# Antibody Fv variants against catechol 2,3-dioxygenase

Target, catechol 2,3-dioxygenase from Hyphomicrobiales: MSAVRYFVRDVQEAIAFYTDVLEFELIAQYGPAMAIVRRGSLTLWLAGPRSSAAQPTAEGETPSAGGWNRIVLITDDLTSRQAGIEAAGCTIRVPLRTGPGGSQLVILDPSGNSIELFEEG

Starting Fv: VH: QVQLVQSGAEVKKPGSSVKVSCKASGYTFSSLDVSWVRQAPGQGLEYLGIIMDLIGETNYNEKFKGRVTITADKSTSTAYMELSSLRSEDTAVYYCARQVIDQSPKGGISWVWGQGTMVTVSS VL: DVVMTQSPLSLPVTLGQPASISCRSSQSLVDSSGTDFLYWFQQRPGQSPRRLIYEGFNRASGVPDRFSGSGSGTDFTLKISRVEAEDVGVYYCMQAFFLPLTFGQGTKLEIK

The predicted pose of the binder on its target:
């Protein structure tokens, strides 16, 4: 099994976002420290501040959200979904744009992690 | 429906080891996260530890660290708890327990328990 | 370790009357989202524990609505609005905020 780890500021907030807004399924939760959610074959580890993975490295670097690496969710009718995403209060990082391969929208979760919604052309 | 079925009762001599199994069935997961808890006769519940198979970690109650080993075999959906250097005070019913997504509309995390395995330590 | 203290430890109740069980934690069990990592289990005589209340106040699937949980942070209460004969057993609270998981001492409910 493979997974992607996203650092989140609050595990319960992240569960609600991924399950309610992005249609992930909650698979496991380890108290306030971490949760595992899944959508299809994509497994996402939501690592909160109390998780072992979120602690500073020996060099003093603290793992955090905010990068540009991201999960990509294949999405039908991206224009229609954008309205629902905006109504849910999500931050748009890259506005809807269309190219030869399809349409792209990049949003942020509550912690600043990037999520790409992609509709094939 | 998640169901946990444990191995049968055991009688052991002081100084030996016991290994109790816990087979998960009913719903298929990609992981086998299992906690172990014991209950001495007439006593309350006492946590031994957990295997968090999904993330490859274990955590043991310090009281038992060094004597308890918890493992999992995904191919058989079975977790194991081994307790070494047994003493008479280790006589107890040993339970496995697992977090599940509750089927109520809220859908939060609840717990299911195995039926228990009686381990008796006597000379 | 987080200490969980239940009160009372023995609870004789007349059939049809309410029952109330207190559970107090030495440390707060609520996270920043308002979720309490506090659980109640029922252990009937000769049986393994079964889930009753999860995350402070939510009834688990299949649990009668005469059972309710309340409280937050460090103080929690399990209530049975009308005790029935099948409710005889030992009730445990458990915290899952910190490792190791810890349990209250248990409250033995019996019909007088």
């Amino acid at each position: 099994m493979s997974a992607v780890r996203y650092f989140v500021r609050d595990v319960q907030e992240a569960i609600a976002f991924y399950t309610d807004v992005l249609e992930f399924e909650l698979i496991a939760q380890y108290g306030p420290a971490m949760a595992i959610v899944r959508r299809g074959s994509l497994t996402l580890w939501l690592a909160g501040p109390r998780s072992s993975a979120a602690q500073p490295t020996a060099e003093g670097e603290t793992p955090s959200a905010g990068g540009w690496n991201r999960i990509v969710l294949i999405t039908d009718d991206l224009t229609s979904r954008q309205a629902g995403i905006e109504a849910a209060g999500c931050t748009i990082r890259v506005p809807l744009r269309t190219g030869p391969g399809g349409s792209q929208l990049v949003i942020l979760d509550p912690s600043g992690n990037s999520i790409e919604l992609f509709e094939e052309g | 429906q998640v169901q946990l079925v444990q191995s049968g009762a055991e009688v052991k001599k002081p100084g030996s080891s016991v290994k109790v199994s816990c087979k998960a069935s009913g719903y298929t997961f990609s992981s086998l996260d299992v906690s172990w808890v014991r209950q001495a006769p007439g006593q309350g519940l006492e946590y031994l530890g957990i295997i968090m198979d999904l993330i490859g970690e274990t955590n043991y109650n310090e009281k038992f660290k060094g004597r308890v080993t918890i493992t999992a075999d995904k191919s058989t959906s079975t977790a194991y708890m081994e307790l070494s250097s047994l003493r008479s005070e280790d006589t107890a019913v040993y339970y496995c327990a697992r977090q599940v997504i509750d089927q109520s509309p809220k859908g939060g995390i609840s717990w299911v328990w195995g039926q228990g395995t009686m381990v008796t330590v006597s000379s | 370790d987080v200490v969980m203290t239940q009160s009372p430890l023995s609870l004789p109740v007349t059939l049809g009357q309410p029952a109330s069980i207190s559970c107090r934690s030495s440390q707060s069990l609520v996270d920043s989202s308002g979720t309490d990592f506090l659980y109640w289990f029922q252990q009937r005589p000769g049986q393994s524990p079964r889930r009753l209340i999860y995350e402070g106040f939510n009834r688990a699937s299949g649990v009668p609505d005469r059972f309710s949980g309340s409280g937050s942070g460090t103080d929690f209460t399990l209530k049975i609005s009308r005790v029935e004969a099948e409710d005889v057993g030992v009730y445990y609270c458990m915290q899952a905020f910190f490792l190791p998981l810890t349990f209250g001492q248990g409250t033995k409910l019996e019909i007088k």

All structures and binding outcomes described here were predicted by computation, and none was measured in an assay.

## Light-chain loops facing target Asp10, Gln29 and Pro32

The first candidate, LC Ser33Asn, was predicted to impair binding (LC and HC are the Fv's light and heavy chains, each numbered sequentially). In CDR-L1, the serine had hydrogen-bonded through its backbone to target Asp10. The mutant could not be placed reliably on the target, so its contacts offered no explanation.

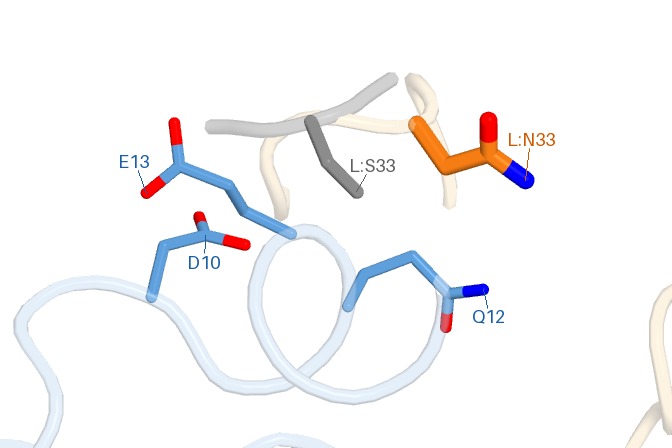
LC Ser33Asn near target Asp10, Gln12 and Glu13, with the old side chain in gray, the new one in orange and target residues in blue. Each close-up shows one of several predicted models, with close polar atoms joined by dashes; only those that persist from model to model count as bonds in the text.

LC Ser33Thr also made the Fv less likely to bind, by the model. Threonine kept a hydroxyl, but the complex was again uncertain. Both replacements were larger than serine, which suggested limited room beside target Asp10. The starting design remained the parent sequence.

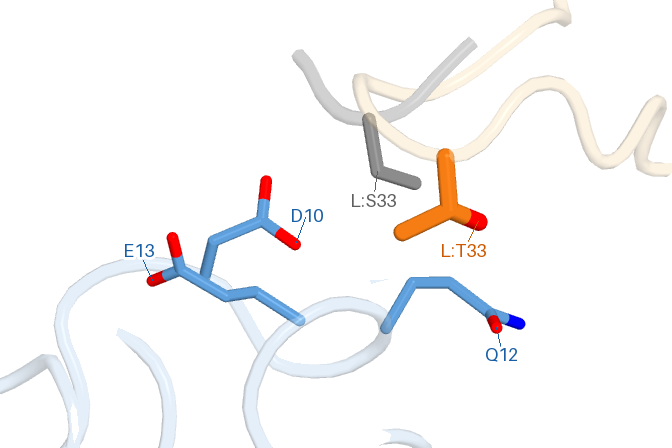
LC Ser33Thr beside target Asp10, Gln12 and Glu13.

LC Ser32Leu/Phe97Ile gave a predicted loss and was dropped. LC Ser32 had hydrogen-bonded to target Asp10, while LC Phe97 in CDR-L3 had rested against target Pro32 and Arg50. No dependable structure emerged, and the loss could not be assigned to either mutation.

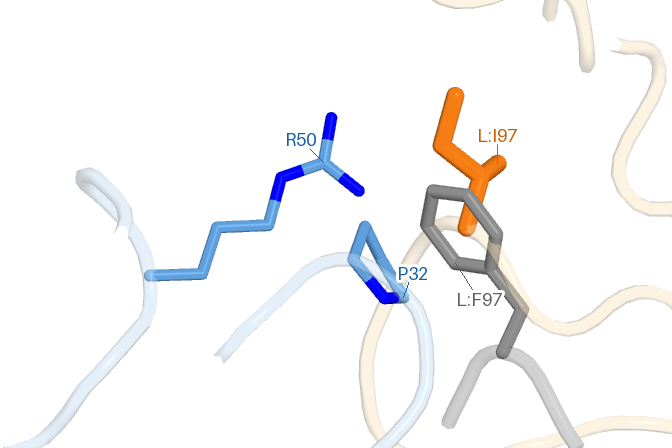
The LC Phe97Ile mutation of the pair, with target Pro32 and Arg50.

With LC Glu55Thr, in CDR-L2, predicted binding improved. The glutamate had only grazed target Gln12 and Gln29, and threonine made no consistent contact. Elsewhere, HC Gln103 gained a hydrogen bond to the backbone of target Leu26, while HC Ile109 lost its packing against that residue. Removing a poorly paired charge from the interface edge may have helped. This candidate became the parent sequence.

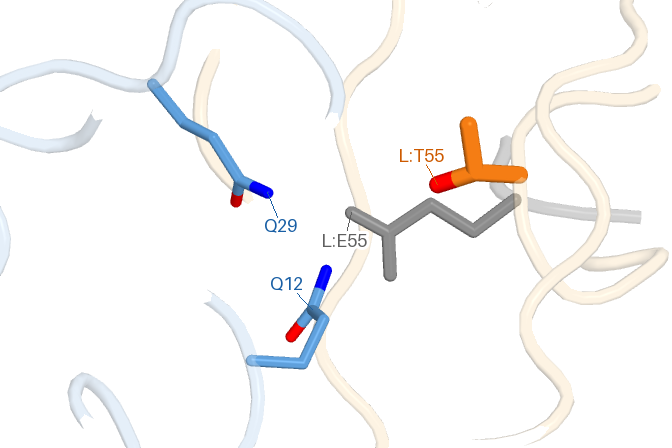
LC Glu55Thr with target Gln12 and Gln29.

LC Phe97Ile alone weakened the modelled interaction and was not kept. The mutant's position on the target was uncertain, but a shorter, branched side chain plausibly covered target Pro32 and Arg50 less well than the flat ring had.

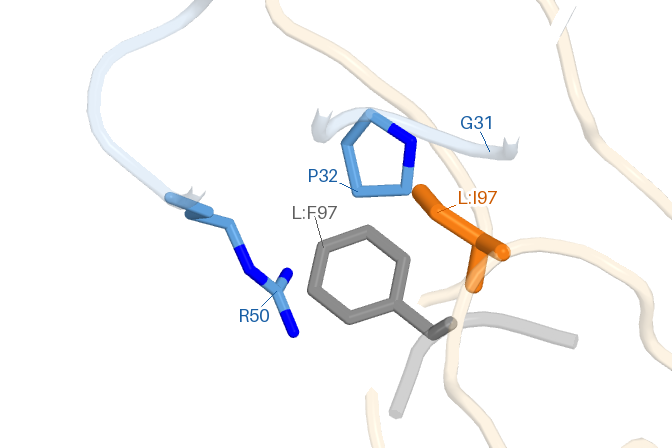
LC Phe97Ile near target Gly31, Pro32 and Arg50.

LC Thr55Tyr brought a predicted gain. Where threonine had found no lasting partner, tyrosine hydrogen-bonded to target Gln29. It apparently offered the reach that threonine lacked without the charge of the original glutamate. The parent sequence carried LC Tyr55 from then on.

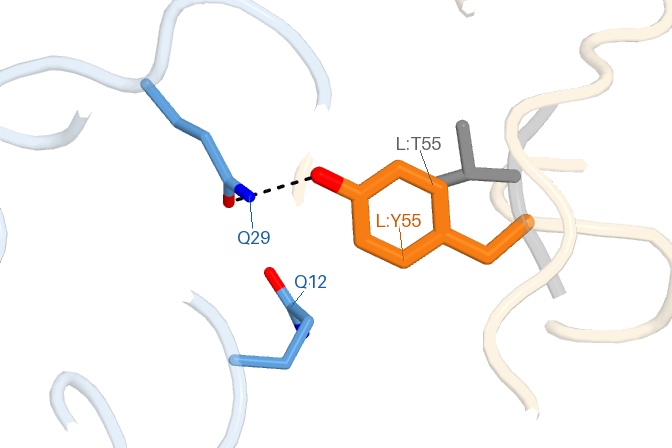
LC Thr55Tyr with target Gln12 and Gln29.

## Heavy-chain loops on the target's strands, and the CDR-L1 edge

HC Ile101Thr, in CDR-H3, reduced predicted binding. Isoleucine had lain against target Leu26 and Ala28. Threonine still touched target Leu26 and added a hydrogen bond to its backbone, but lost the alanine contact. The polar bond seemingly did not repay the lost hydrophobic cover, and isoleucine stayed.

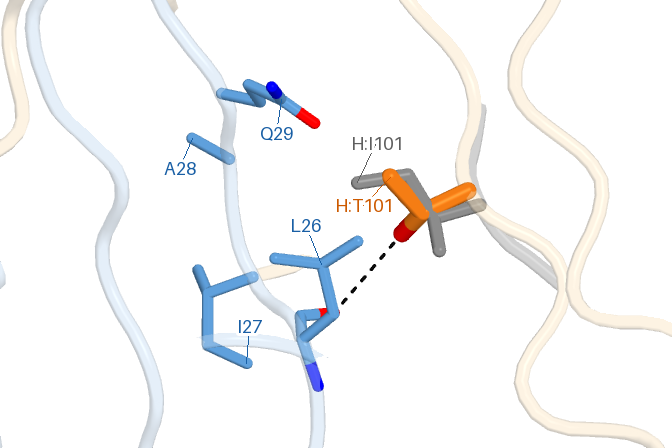
HC Ile101Thr along target Leu26, Ile27, Ala28 and Gln29.

The candidate HC Ile55Thr/LC Asp31Gly was less likely to bind, by the model, and was set aside. In CDR-H2, HC Ile55 had contacted target Tyr30, Met34 and Trp45, and threonine no longer reached the tyrosine. Glycine removed a negative charge close to target Asp10, and LC Ser33 gained a hydrogen bond to that residue, but HC Gln99 lost its bond to the backbone of target Gln29. Poorer heavy-chain contact was a plausible cause, although neither mutation was tested alone.

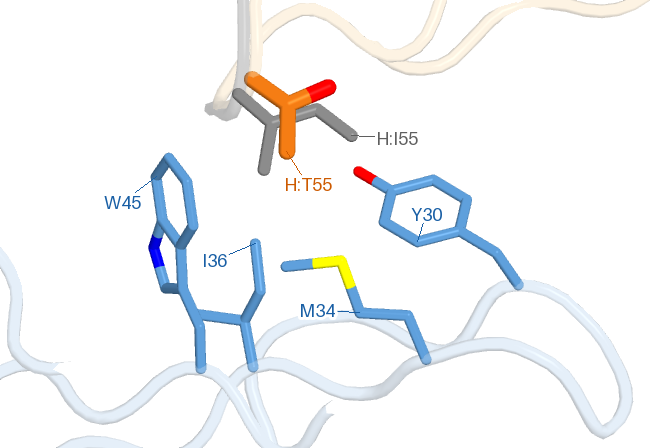
The HC Ile55Thr mutation of the pair, with target Tyr30, Met34, Ile36 and Trp45.

HC Met52Ile, also in CDR-H2, produced a large predicted loss. Both side chains packed against target Tyr30, but in the mutant HC Ile55 lost contact with that ring, while LC Phe98 gained contact with target Arg50. These shifts hardly explained so large an effect. Flexible, unbranched methionine, which was retained, may have fitted where a β-branched residue disturbed its neighbors.

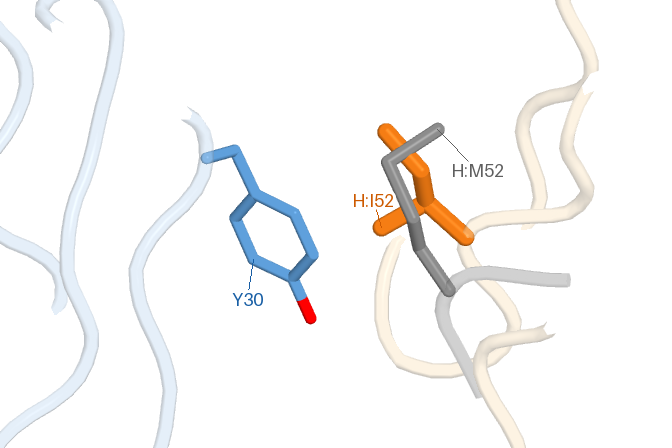
HC Met52Ile next to target Tyr30.

LC Ser32Arg left predicted binding about unchanged, and the parent sequence stood. The serine's hydrogen bond to target Asp10 disappeared, arginine sat near the similarly charged target Arg9, and HC Ser30 lost a hydrogen bond to target Arg38. The contacts did not show why these changes were tolerated.

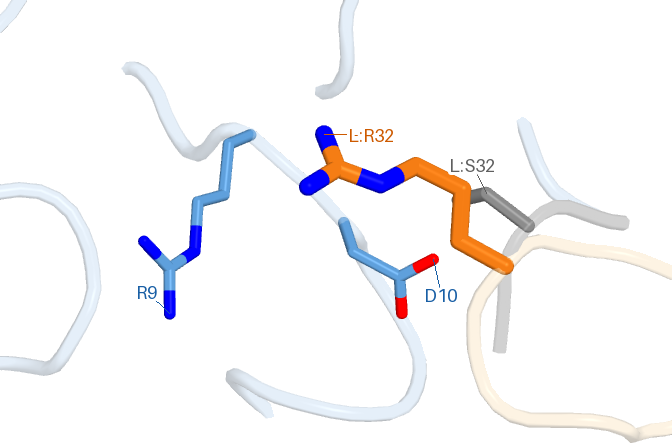
LC Ser32Arg with target Arg9 and Asp10.

## CDR-H3, CDR-L3 and the rings around target Pro32

With HC Gly107Asn/LC Ala96Tyr, the modelled interaction became much stronger. The CDR-H3 glycine had made no stable contact, whereas asparagine hydrogen-bonded to target Thr19 and packed against target Leu26. In CDR-L3, alanine had only brushed target Gly31 and Pro32, whereas tyrosine lay against target Tyr30 and Gly31.

HC Lys106 also engaged the target's helix, packing against target Thr19, hydrogen-bonding to its backbone and forming a salt bridge with target Asp20. In exchange, HC Ile101 lost contact with target Ala28, and HC Gln103 lost its bond to target Leu26. Both larger side chains probably filled unused space, but their contributions could not be separated. The pair entered the parent sequence.

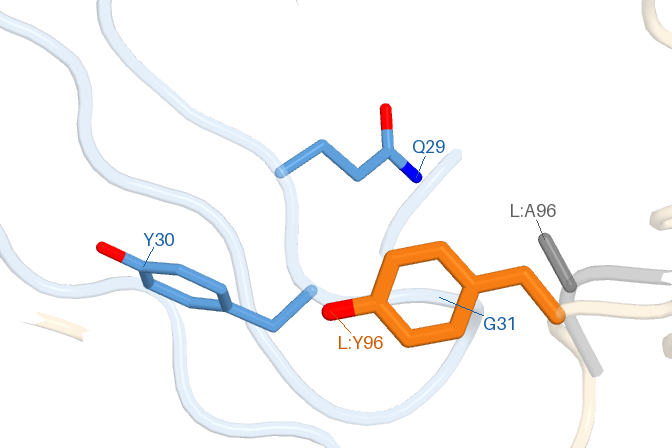
The LC Ala96Tyr mutation of the pair, with target Gln29, Tyr30 and Gly31.

LC Phe98Asp made no appreciable difference to predicted binding and was not adopted. Phenylalanine had scarcely reached target Arg50, while aspartate formed a salt bridge with it. The cost of taking both charges partly out of water may have offset their attraction.

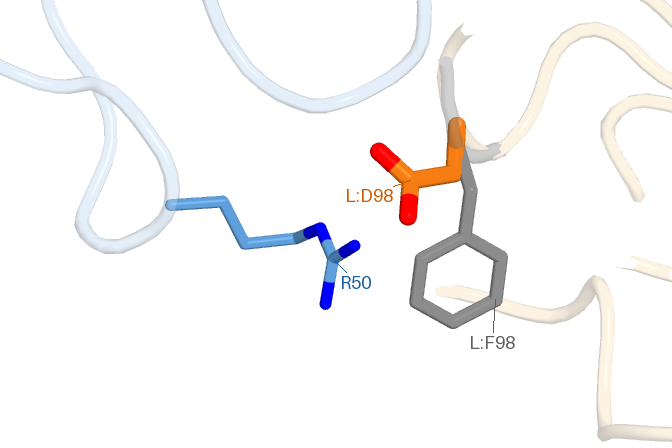
LC Phe98Asp beside target Arg50.

LC Phe37Leu/Phe97Tyr was predicted to impair binding severely. In CDR-L1, leucine kept the phenylalanine's contacts with target Gly31 and Pro32 but lost target Gln12. LC Tyr97 preserved the packing against target Pro32 and Arg50 and added a backbone hydrogen bond to the arginine. Losing the ring at LC 37 may have loosened the fit, though the new hydroxyl at LC 97 could also have been costly. Both phenylalanines stayed.

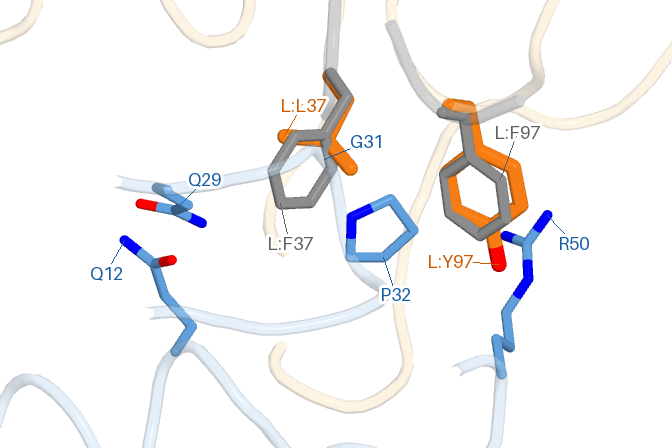
LC Phe37Leu/Phe97Tyr with target Gln12, Gln29, Gly31, Pro32 and Arg50.

## CDR-H2 at target Trp45 and CDR-L1 at target Asp10

For HC Ile55Asp, predicted binding was reduced, and the parent sequence was kept. Aspartate held none of isoleucine's contacts with target Tyr30, Met34 and Trp45, and HC Asp33 lost its hydrogen bond to target Tyr30. New contacts from HC Leu54, HC Glu57 and LC Phe97, to target Trp45, Ser52 and Arg50 respectively, did not compensate. As the earlier threonine candidate had hinted, this nonpolar patch appeared to suit a hydrophobic partner.

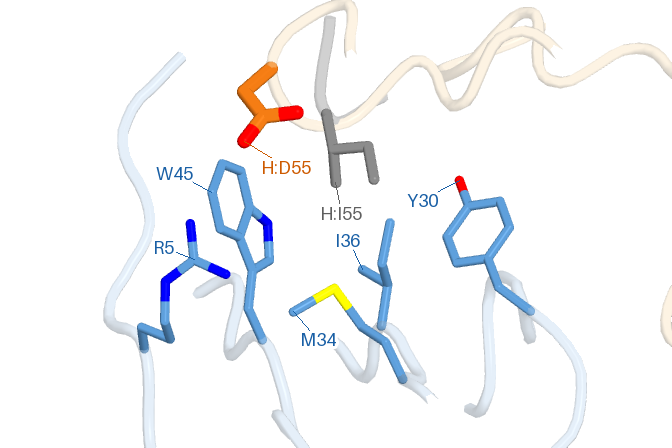
HC Ile55Asp among target Arg5, Tyr30, Met34, Ile36 and Trp45.

LC Asp31Ser was about as likely to bind as the parent sequence, by the model, and was not carried forward. Serine replaced the like-charge pairing with a hydrogen bond to target Asp10, and LC Ser33 gained one too. Packing against target Gln12 passed from LC Phe37 to LC Tyr55. The apparent repulsion had perhaps cost little.

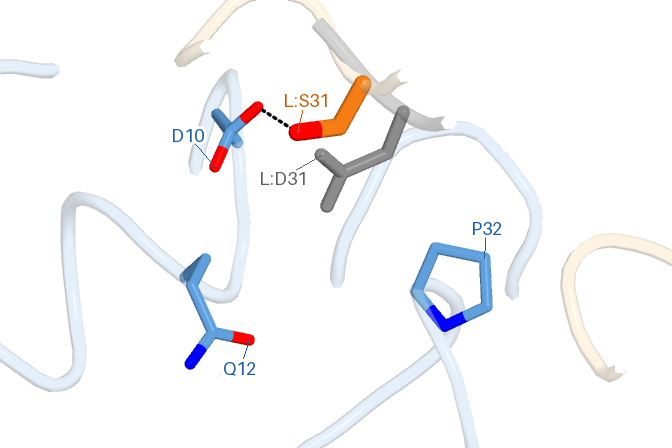
LC Asp31Ser with target Asp10, Gln12 and Pro32.

## The interface as a whole

The best candidate carried HC Gly107Asn/LC Glu55Tyr/LC Ala96Tyr relative to the starting Fv. It was predicted to be far more likely to bind, and its interface was modelled with confidence.

Final Fv: VH: QVQLVQSGAEVKKPGSSVKVSCKASGYTFSSLDVSWVRQAPGQGLEYLGIIMDLIGETNYNEKFKGRVTITADKSTSTAYMELSSLRSEDTAVYYCARQVIDQSPKNGISWVWGQGTMVTVSS VL: DVVMTQSPLSLPVTLGQPASISCRSSQSLVDSSGTDFLYWFQQRPGQSPRRLIYYGFNRASGVPDRFSGSGSGTDFTLKISRVEAEDVGVYYCMQYFFLPLTFGQGTKLEIK

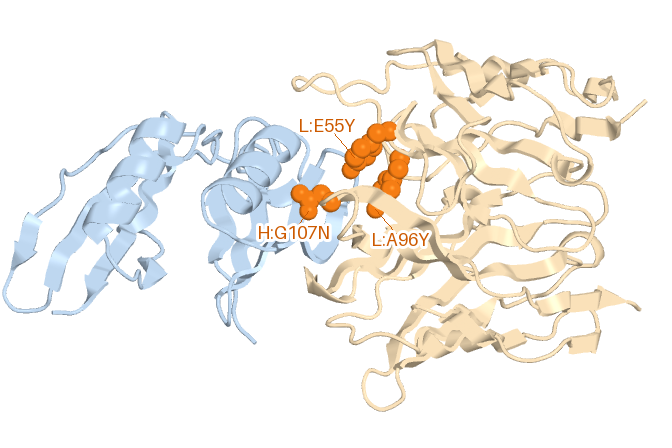
The final complex, with the target in pale blue, the Fv in pale orange and side chains that differ from the start as orange spheres.

The predictions favored hydrophobic cover of the target's strands: methionine at HC 52 on target Tyr30, isoleucine at HC 55 on target Tyr30, Met34 and Trp45, and isoleucine at HC 101 on target Leu26. Around target Gly31 and Pro32, they favored the rings of LC Phe37, Tyr96 and Phe97, although only the last position was varied alone. Polar contacts completed the preferred interface, with LC Tyr55 reaching target Gln29, HC Lys106 and Asn107 meeting the helix at target Thr19 and Asp20, and a small serine at LC 33 beside target Asp10.

By the model, the changes to avoid were polar replacements at HC 55 or HC 101, isoleucine at HC 52 or LC 97, extra bulk at LC 33, and the LC Phe37Leu/Phe97Tyr pair. LC 31, 32 and 98 each tolerated a change of charge, and an added hydrogen bond or salt bridge did not by itself ensure a predicted gain.